# Recognizing the Strand Surface of a PemK/MazF Toxin

A protein surface that mixes aromatic and aliphatic side chains with charges and exposed backbone poses a double problem. A binder has to cover the nonpolar groups while leaving the polar ones a partner or access to water. Here that surface belongs to a type II toxin-antitoxin system PemK/MazF family toxin from Lactobacillaceae, and the binder is a helical minibinder of 81 residues.

Target sequence, possibly one domain of the toxin: MRRIDVHQGDIIMIDAEPHAGHEMGGHDSEKGNIRRRYLVVSRHAYTKKSGLVIGLAITHNHITDDPFRFYVLDYASHTNGDALLFQMLSYDFIARHGKIIGHIKESTEFDNLLQQVRNIFSKE

Starting binder sequence: NILEKIIKKIEKILKKLQKIKDKLTEQIQQLEKILKKNGGKNAKEIKAIIAILKIILKPIKEVMRILFEIVDELREIIANQ

Backbone model:
Amino acid sequence: MRRIDVHQGDIIMIDAEPHAGHEMGGHDSEKGNIRRRYLVVSRHAYTKKSGLVIGLAITHNHITDDPFRFYVLDYASHTNGDALLFQMLSYDFIARHGKIIGHIKESTEFDNLLQQVRNIFSKE
Amino acid sequence: NILEKIIKKIEKILKKLQKIKDKLTEQIQQLEKILKKNGGKNAKEIKAIIAILKIILKPIKEVMRILFEIVDELREIIANQ
Repeated sequence: MRRIDVHQGDIIMIDAEPHAGHEMGGHDSEKGNIRRRYLVVSRHAYTKKSGLVIGLAITHNHITDDPFRFYVLDYASHTNGDALLFQMLSYDFIARHGKIIGHIKESTEFDNLLQQVRNIFSKE
Repeated sequence: NILEKIIKKIEKILKKLQKIKDKLTEQIQQLEKILKKNGGKNAKEIKAIIAILKIILKPIKEVMRILFEIVDELREIIANQ
């Protein structure tokens, strides 16, 4: 029995293809093994029940003063880039060959990011 | 080979900076929680300490960002040899 031990705030590497339109990541499913870093915003309990993770794609650049970017700076996973609020995607962690590569420190900035994620779904 | 030795030295520095960054981030968050919980007691003093810690944290993050970029460039050079 496999357990998925992915927690909110984890930095993960997954197979990020195929994708469409403005989604970050891979291209051709036959060529695809472009792996991308994602910042996990879903809870561990959600992933345990569903096998899915919900994460924000992390780019390799940083833009200051952008309210829709969360700077991820983590030596252990060699991560230096912005998690993009508008690239929130749901993936099957095992099927996408997910690997936990790091974890961010708790911060008010991360709490604010999670509030922004909740706000996407707030009642109009 | 020399580039790999340089990368290893930079990564040692990044590891130390990461520890400092994480400690300061944790201290700031703890003080922000106290500020929220205390209903304003010592708020002026706590806000001043948070401001100082953020002033210290900012250049540490900037140095880490620059060192990450240098490591990325050095690895790219090695990959193209």

All structures and binding outcomes described here come from computation, not measurement.

The target presents Tyr71, Leu73, Asp74, Tyr75, His78 and Asn80, mostly on strands, along with a loop from Lys105 to Ser107 that leads into a helix at Thr108. Binder helix 1 runs past Tyr75 and Leu73 to that loop, while helix 2 lies against the strands. Each candidate is compared with the baseline, the best design so far, which is initially the starting binder.

## Along helix 1

Lys21Glu reverses a charge on binder helix 1, and computed binding goes down sharply. The lysine rests against target Leu73 and hydrogen-bonds to its backbone, whereas the glutamate variant has no reliably predicted binding mode. Glutamate is shorter and cannot donate a hydrogen bond, and its carboxylate is probably a poor neighbor for the leucine.

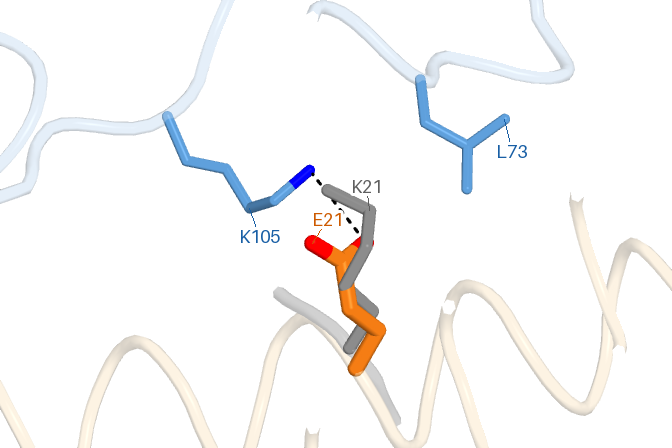
Lys21Glu beside target Leu73 and Lys105, with the old side chain in gray, the new one in orange and target residues in blue. Only one of the repeated predictions is pictured each time, with dashes for its possible hydrogen bonds; the text counts only contacts that most of the models share.

With Leu14Met, also on helix 1, predicted affinity is essentially unchanged. Both side chains lie against target Tyr75, which suggests that either hydrophobic shape serves here. The baseline keeps its leucine.

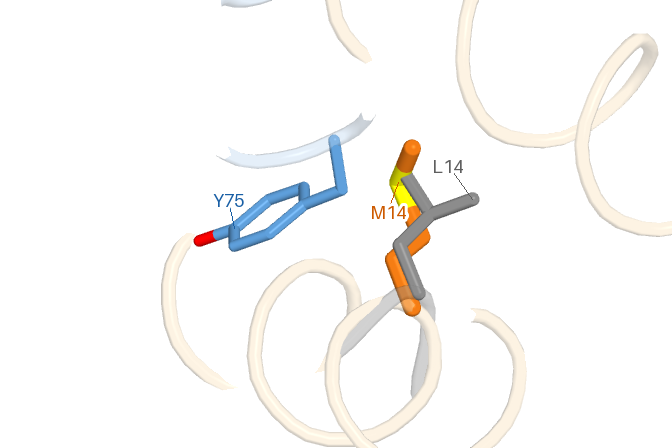
Leu14Met next to target Tyr75.

Farther along the helix, Lys33Ser ranks about level with the baseline and is not retained. The lysine only grazes target Glu106, and serine makes no lasting contact, so there appears to be little to lose in this setting.

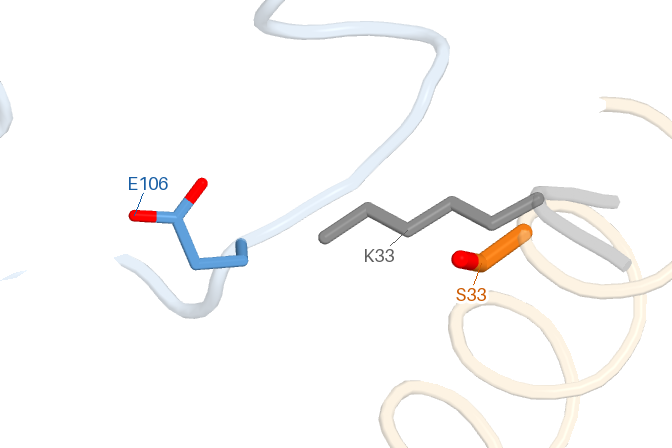
Lys33Ser with target Glu106.

## Helix 2 against the strands

The candidate Arg65Val underperforms in silico. From helix 2, arginine reaches out to lie against target Tyr71, while valine merely brushes Tyr71, Leu73 and Asn80. A short, branched side chain probably cannot replace the extended surface that arginine offers an aromatic ring.

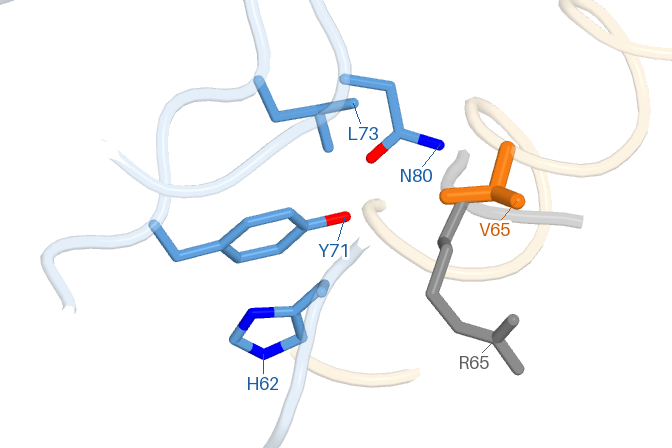
Arg65Val with target His62, Tyr71, Leu73 and Asn80.

Phe68Tyr adds a hydroxyl one helical turn away and gives a poorer predicted binder. Phenylalanine nestles among target Leu73, Tyr75, His78 and Asn80, but the tyrosine variant cannot be placed with confidence. The site may lack either the room or a hydrogen-bonding partner for the added polar group.

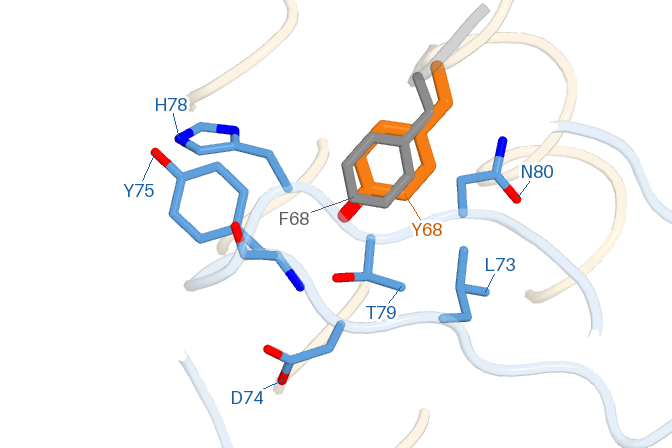
Phe68Tyr among target Leu73, Tyr75, His78 and Asn80.

## The polar contacts at Asp74 and Tyr75

Back on helix 1, Gln18Val ranks far lower than the baseline. Glutamine fits against target Asp74 and Tyr75, hydrogen-bonding to the former and to the backbone of the latter. No dependable complex emerges with valine, plausibly because it has neither the reach nor the polar groups for those bonds.

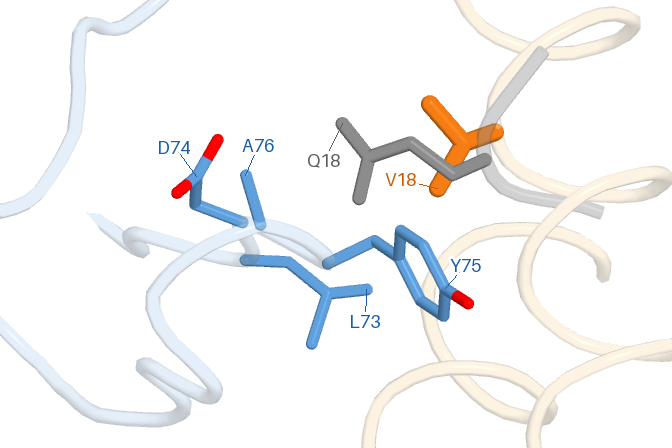
Gln18Val near target Leu73, Asp74, Tyr75 and Ala76.

Gln18Trp puts a large aromatic group at the same position, and predicted affinity is again much lower. The modelled arrangement becomes uncertain. Added surface evidently does not make up for glutamine's slender amide, which can both donate and accept hydrogen bonds.

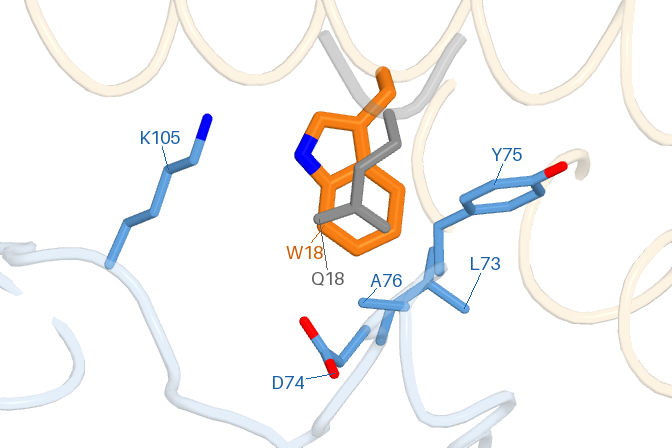
Gln18Trp with target Asp74, Tyr75 and Lys105 among the surrounding residues.

## Between Tyr71 and Asn80

Computed binding goes down with Arg65Trp on helix 2. Tryptophan could in principle stack on target Tyr71, where arginine lies, but the prediction settles on no clear geometry. Together with the valine result, this suggests that the position prefers a long, flexible, polar side chain to a hydrophobic one.

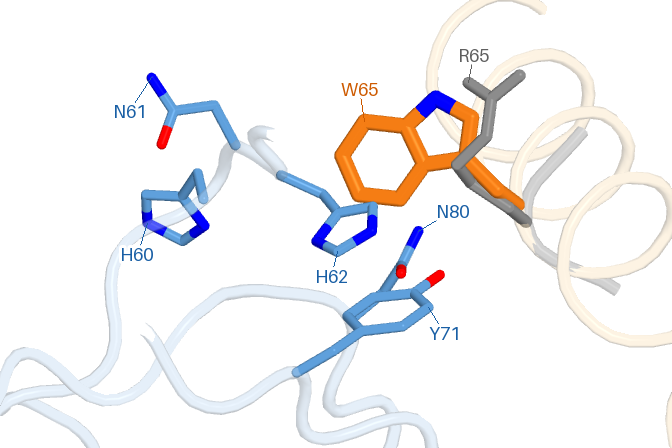
Arg65Trp near target His62, Tyr71 and Asn80.

Phe68Asp makes a far poorer predicted binder. It removes the ring that contacts target Leu73, Tyr75, His78 and Asn80, and no trustworthy bound structure remains. The likely cost is twofold: nonpolar packing is lost, and a carboxylate would have to shed water to occupy the same place.

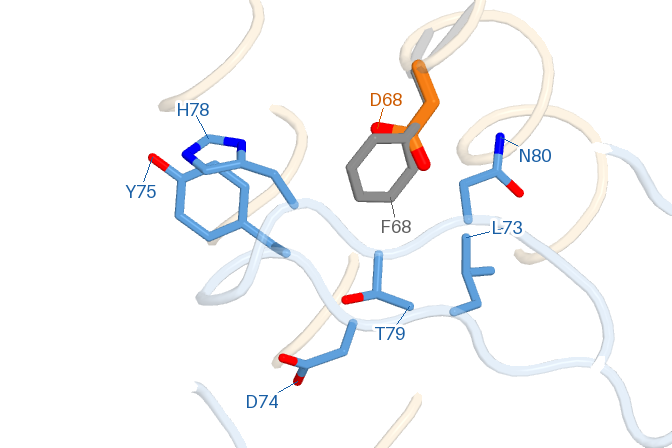
Phe68Asp laid onto the baseline's pose, with target Leu73, Asp74, Tyr75, His78 and Asn80.

## Around Leu73 and its neighbors

Gln18Thr, which places a small polar residue on helix 1, ranks lower. Threonine loses glutamine's hydrogen bonds and only skims target Tyr75, and binder Lys21 no longer packs against target Leu73. The penalty is milder than with valine or tryptophan, so polarity may help, but it seems insufficient without glutamine's length.

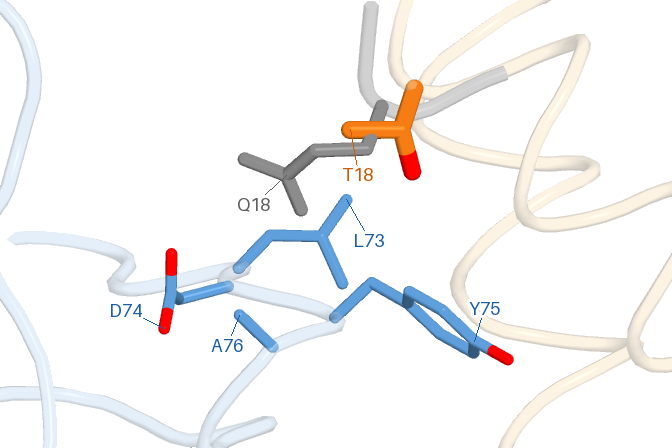
Gln18Thr beside target Leu73, Asp74, Tyr75 and Ala76.

On helix 2, Met64Trp underperforms in silico by a wide margin. Methionine leans on target Leu73, as do binder Lys21, Lys61 and Phe68. The tryptophan variant has no well-defined placement, perhaps because a rigid indole cannot fit into such crowded surroundings.

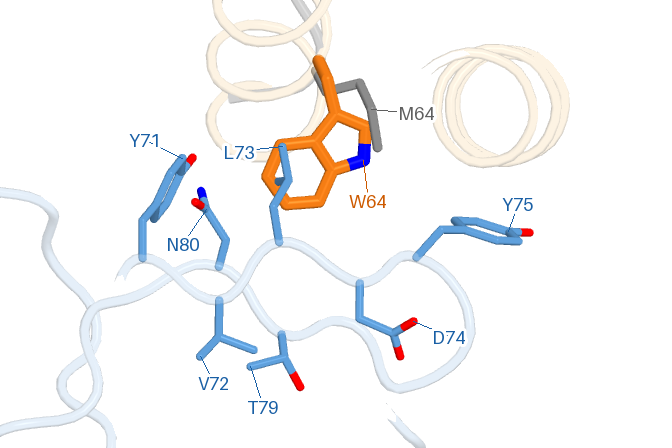
Met64Trp superimposed on the baseline's pose, near target Tyr71, Leu73, Tyr75 and Asn80.

Lys21Ala trims the helix 1 side chain to a methyl group, and predicted affinity is lower. Alanine cannot reproduce lysine's reach to target Leu73 or its backbone hydrogen bond, and the complex is poorly defined. Since glutamate fares worse still, losing the side chain and introducing an acid probably carry separate costs.

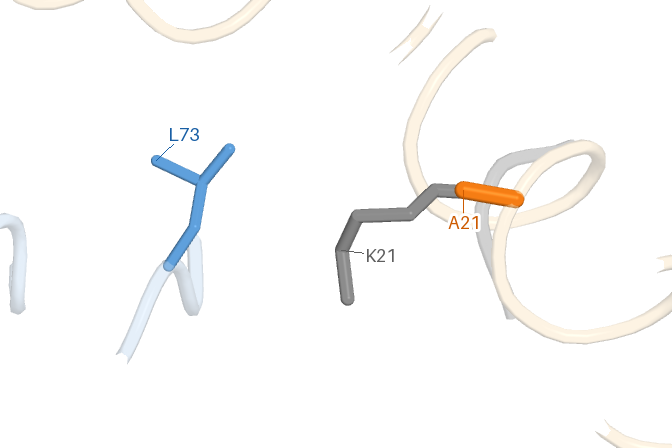
Lys21Ala opposite target Leu73.

## Helix 1 at Tyr75 and the loop

With Lys15His, computed binding goes up. Histidine lies against target Tyr75, as lysine does. Elsewhere, binder Glu11 gains a hydrogen bond to Tyr75, and binder Phe68 gains contact with target Thr79. The compact imidazole may seat the tyrosine more favorably for its other partners. This candidate becomes the baseline.

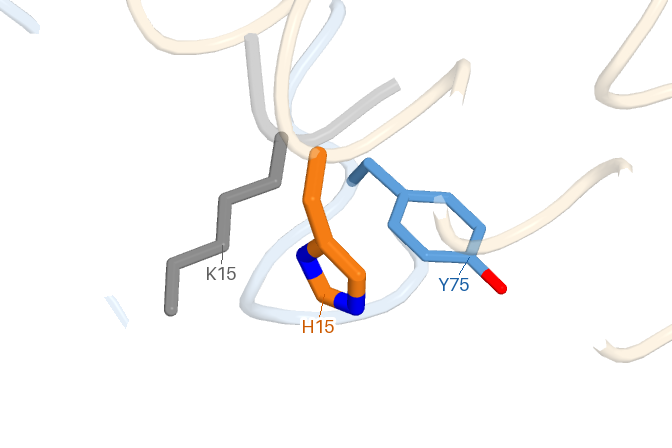
Lys15His against target Tyr75.

Added to that baseline, Gln29Phe ranks higher. Phenylalanine keeps glutamine's packing against target Glu106 and Ser107 but gives up a hydrogen bond to the Thr108 backbone. The contact of binder His15 with target Tyr75 also disappears, as does a salt bridge that binder Lys33 makes to target Glu106 in the baseline. These losses do not explain the gain, though a flat ring may cover the loop more effectively. Phe29 is carried forward with His15.

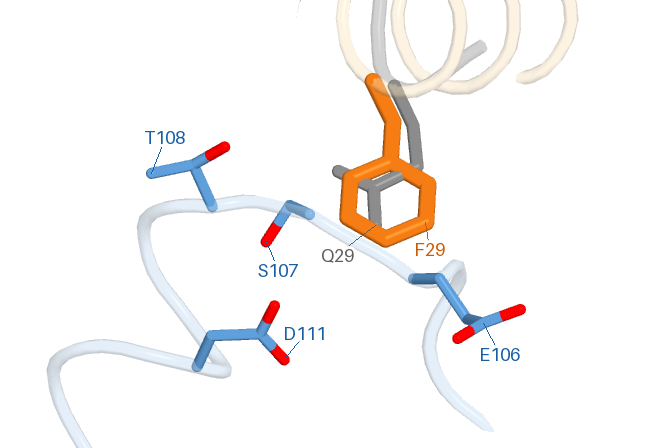
Gln29Phe with target Glu106, Ser107, Thr108 and Asp111.

## The surface from Leu73 to Asn80

On the Lys15His/Gln29Phe baseline, Phe68Thr is a poorer predicted binder. The phenyl ring spans target Leu73, Tyr75, His78, Thr79 and Asn80, whereas threonine reaches only Asn80. Binder His15 regains its contact with Tyr75, but that apparently cannot offset the packing lost from helix 2.

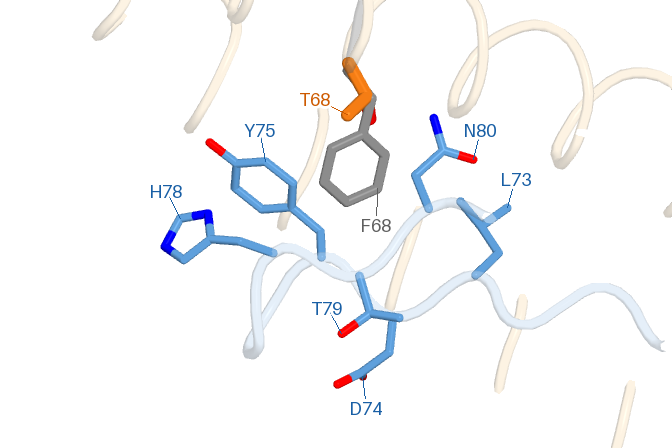
Phe68Thr among target Leu73, Tyr75, His78, Thr79 and Asn80.

Glu11Asp shortens a helix 1 acid by one methylene and outperforms the baseline in silico. In the current baseline, glutamate simply rests against target Tyr75, while aspartate also hydrogen-bonds to it. Binder His15 returns to Tyr75, and helix 2 engages target His78 through packing by Val71 and a hydrogen bond from Asp72.

In exchange, binder Gln18, Arg65 and Phe68 lose packing with target Asp74, His62 and Tyr75, respectively. Changes on both helices suggest a small shift of the whole binder, so the benefit may extend beyond the local hydrogen bond. Asp11 joins the baseline.

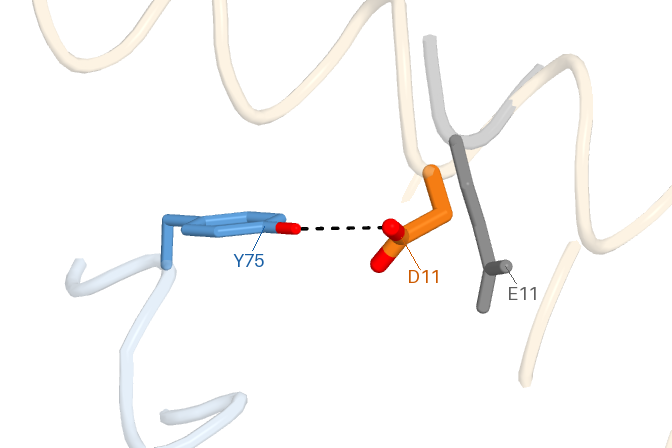
Glu11Asp next to target Tyr75.

Lys21Leu leaves computed binding about where it is. Leucine preserves the packing against target Leu73 without the backbone hydrogen bond, while binder Gln18, Glu32 and Lys61 pick up packing with target Asp74, Thr108 and Tyr71, respectively. Set beside alanine and glutamate, both tried on the starting binder, this implies that hydrocarbon contact matters more here than positive charge. The baseline retains Lys21.

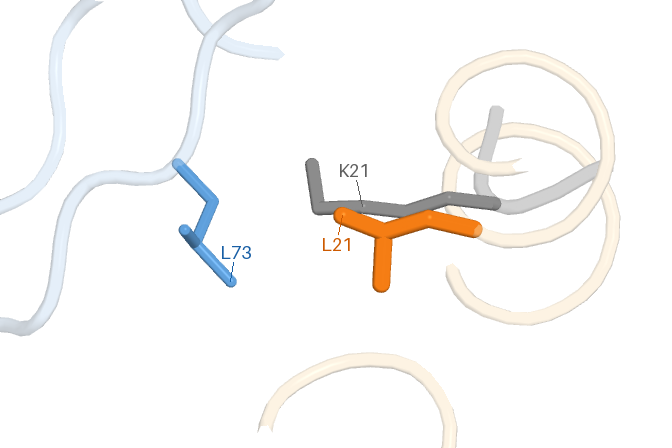
Lys21Leu facing target Leu73.

With Phe68Glu on helix 2, predicted affinity is far lower. The ring that covers target Leu73, His78 and Asn80 is gone, and the variant finds no convincing docked arrangement. Glutamate is longer than aspartate yet also costs heavily, while neutral replacements cost less, which points to negative charge as a particular liability.

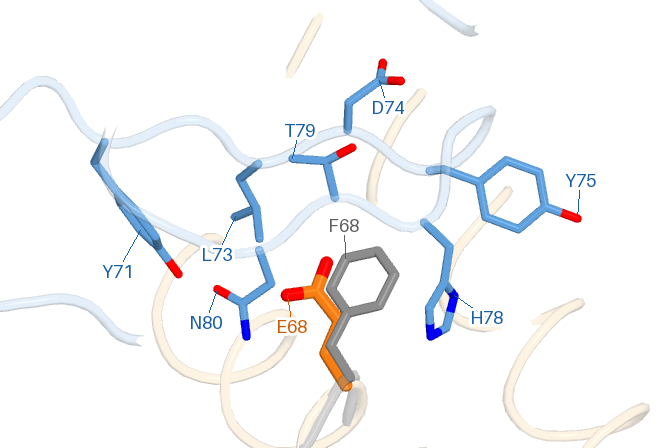
Phe68Glu overlaid on the baseline's pose, with target Leu73, Asp74, His78 and Asn80 among its neighbors.

## What the target asks of a binder

The best design overall carries Glu11Asp/Lys15His/Gln29Phe, and its predicted affinity is far higher than that of the starting binder.

Its sequence is: NILEKIIKKIDKILHKLQKIKDKLTEQIFQLEKILKKNGGKNAKEIKAIIAILKIILKPIKEVMRILFEIVDELREIIANQ

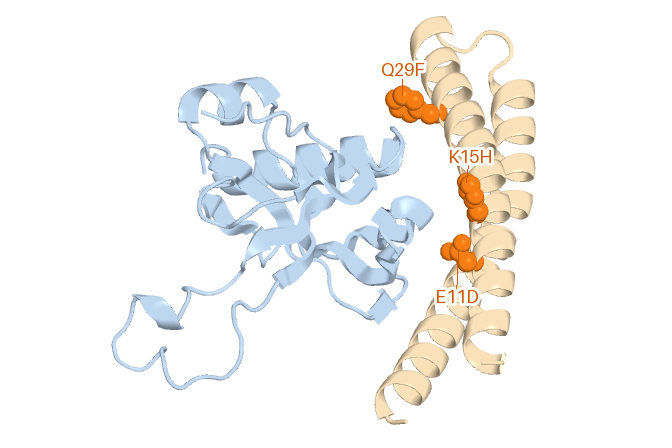
The whole complex, with the target in pale blue, the binder in pale orange and the side chains of Glu11Asp/Lys15His/Gln29Phe as orange spheres.

The predictions favor a binder that surrounds target Leu73 with well-fitted nonpolar surface. That means phenylalanine at binder position 68, flexible methionine at 64, and a side chain with substantial hydrocarbon, lysine or leucine, at 21. Beside this cluster, arginine at 65 supplies the reach to target Tyr71.

Around target Tyr75, they favor precisely placed polar groups: glutamine at binder position 18 for the backbone hydrogen bond, aspartate at 11 and histidine at 15, supported by leucine or methionine at 14. Over the target loop, phenylalanine at 29 is preferred to glutamine, while position 33 accepts lysine or serine in the starting binder.

Computed binding suffers most from acids at binder positions 21 and 68, tryptophan at 18 and 64, and valine at 18. Smaller but clear penalties argue against alanine at 21, threonine at 18 or 68, valine or tryptophan at 65, and even an added hydroxyl on the ring at 68.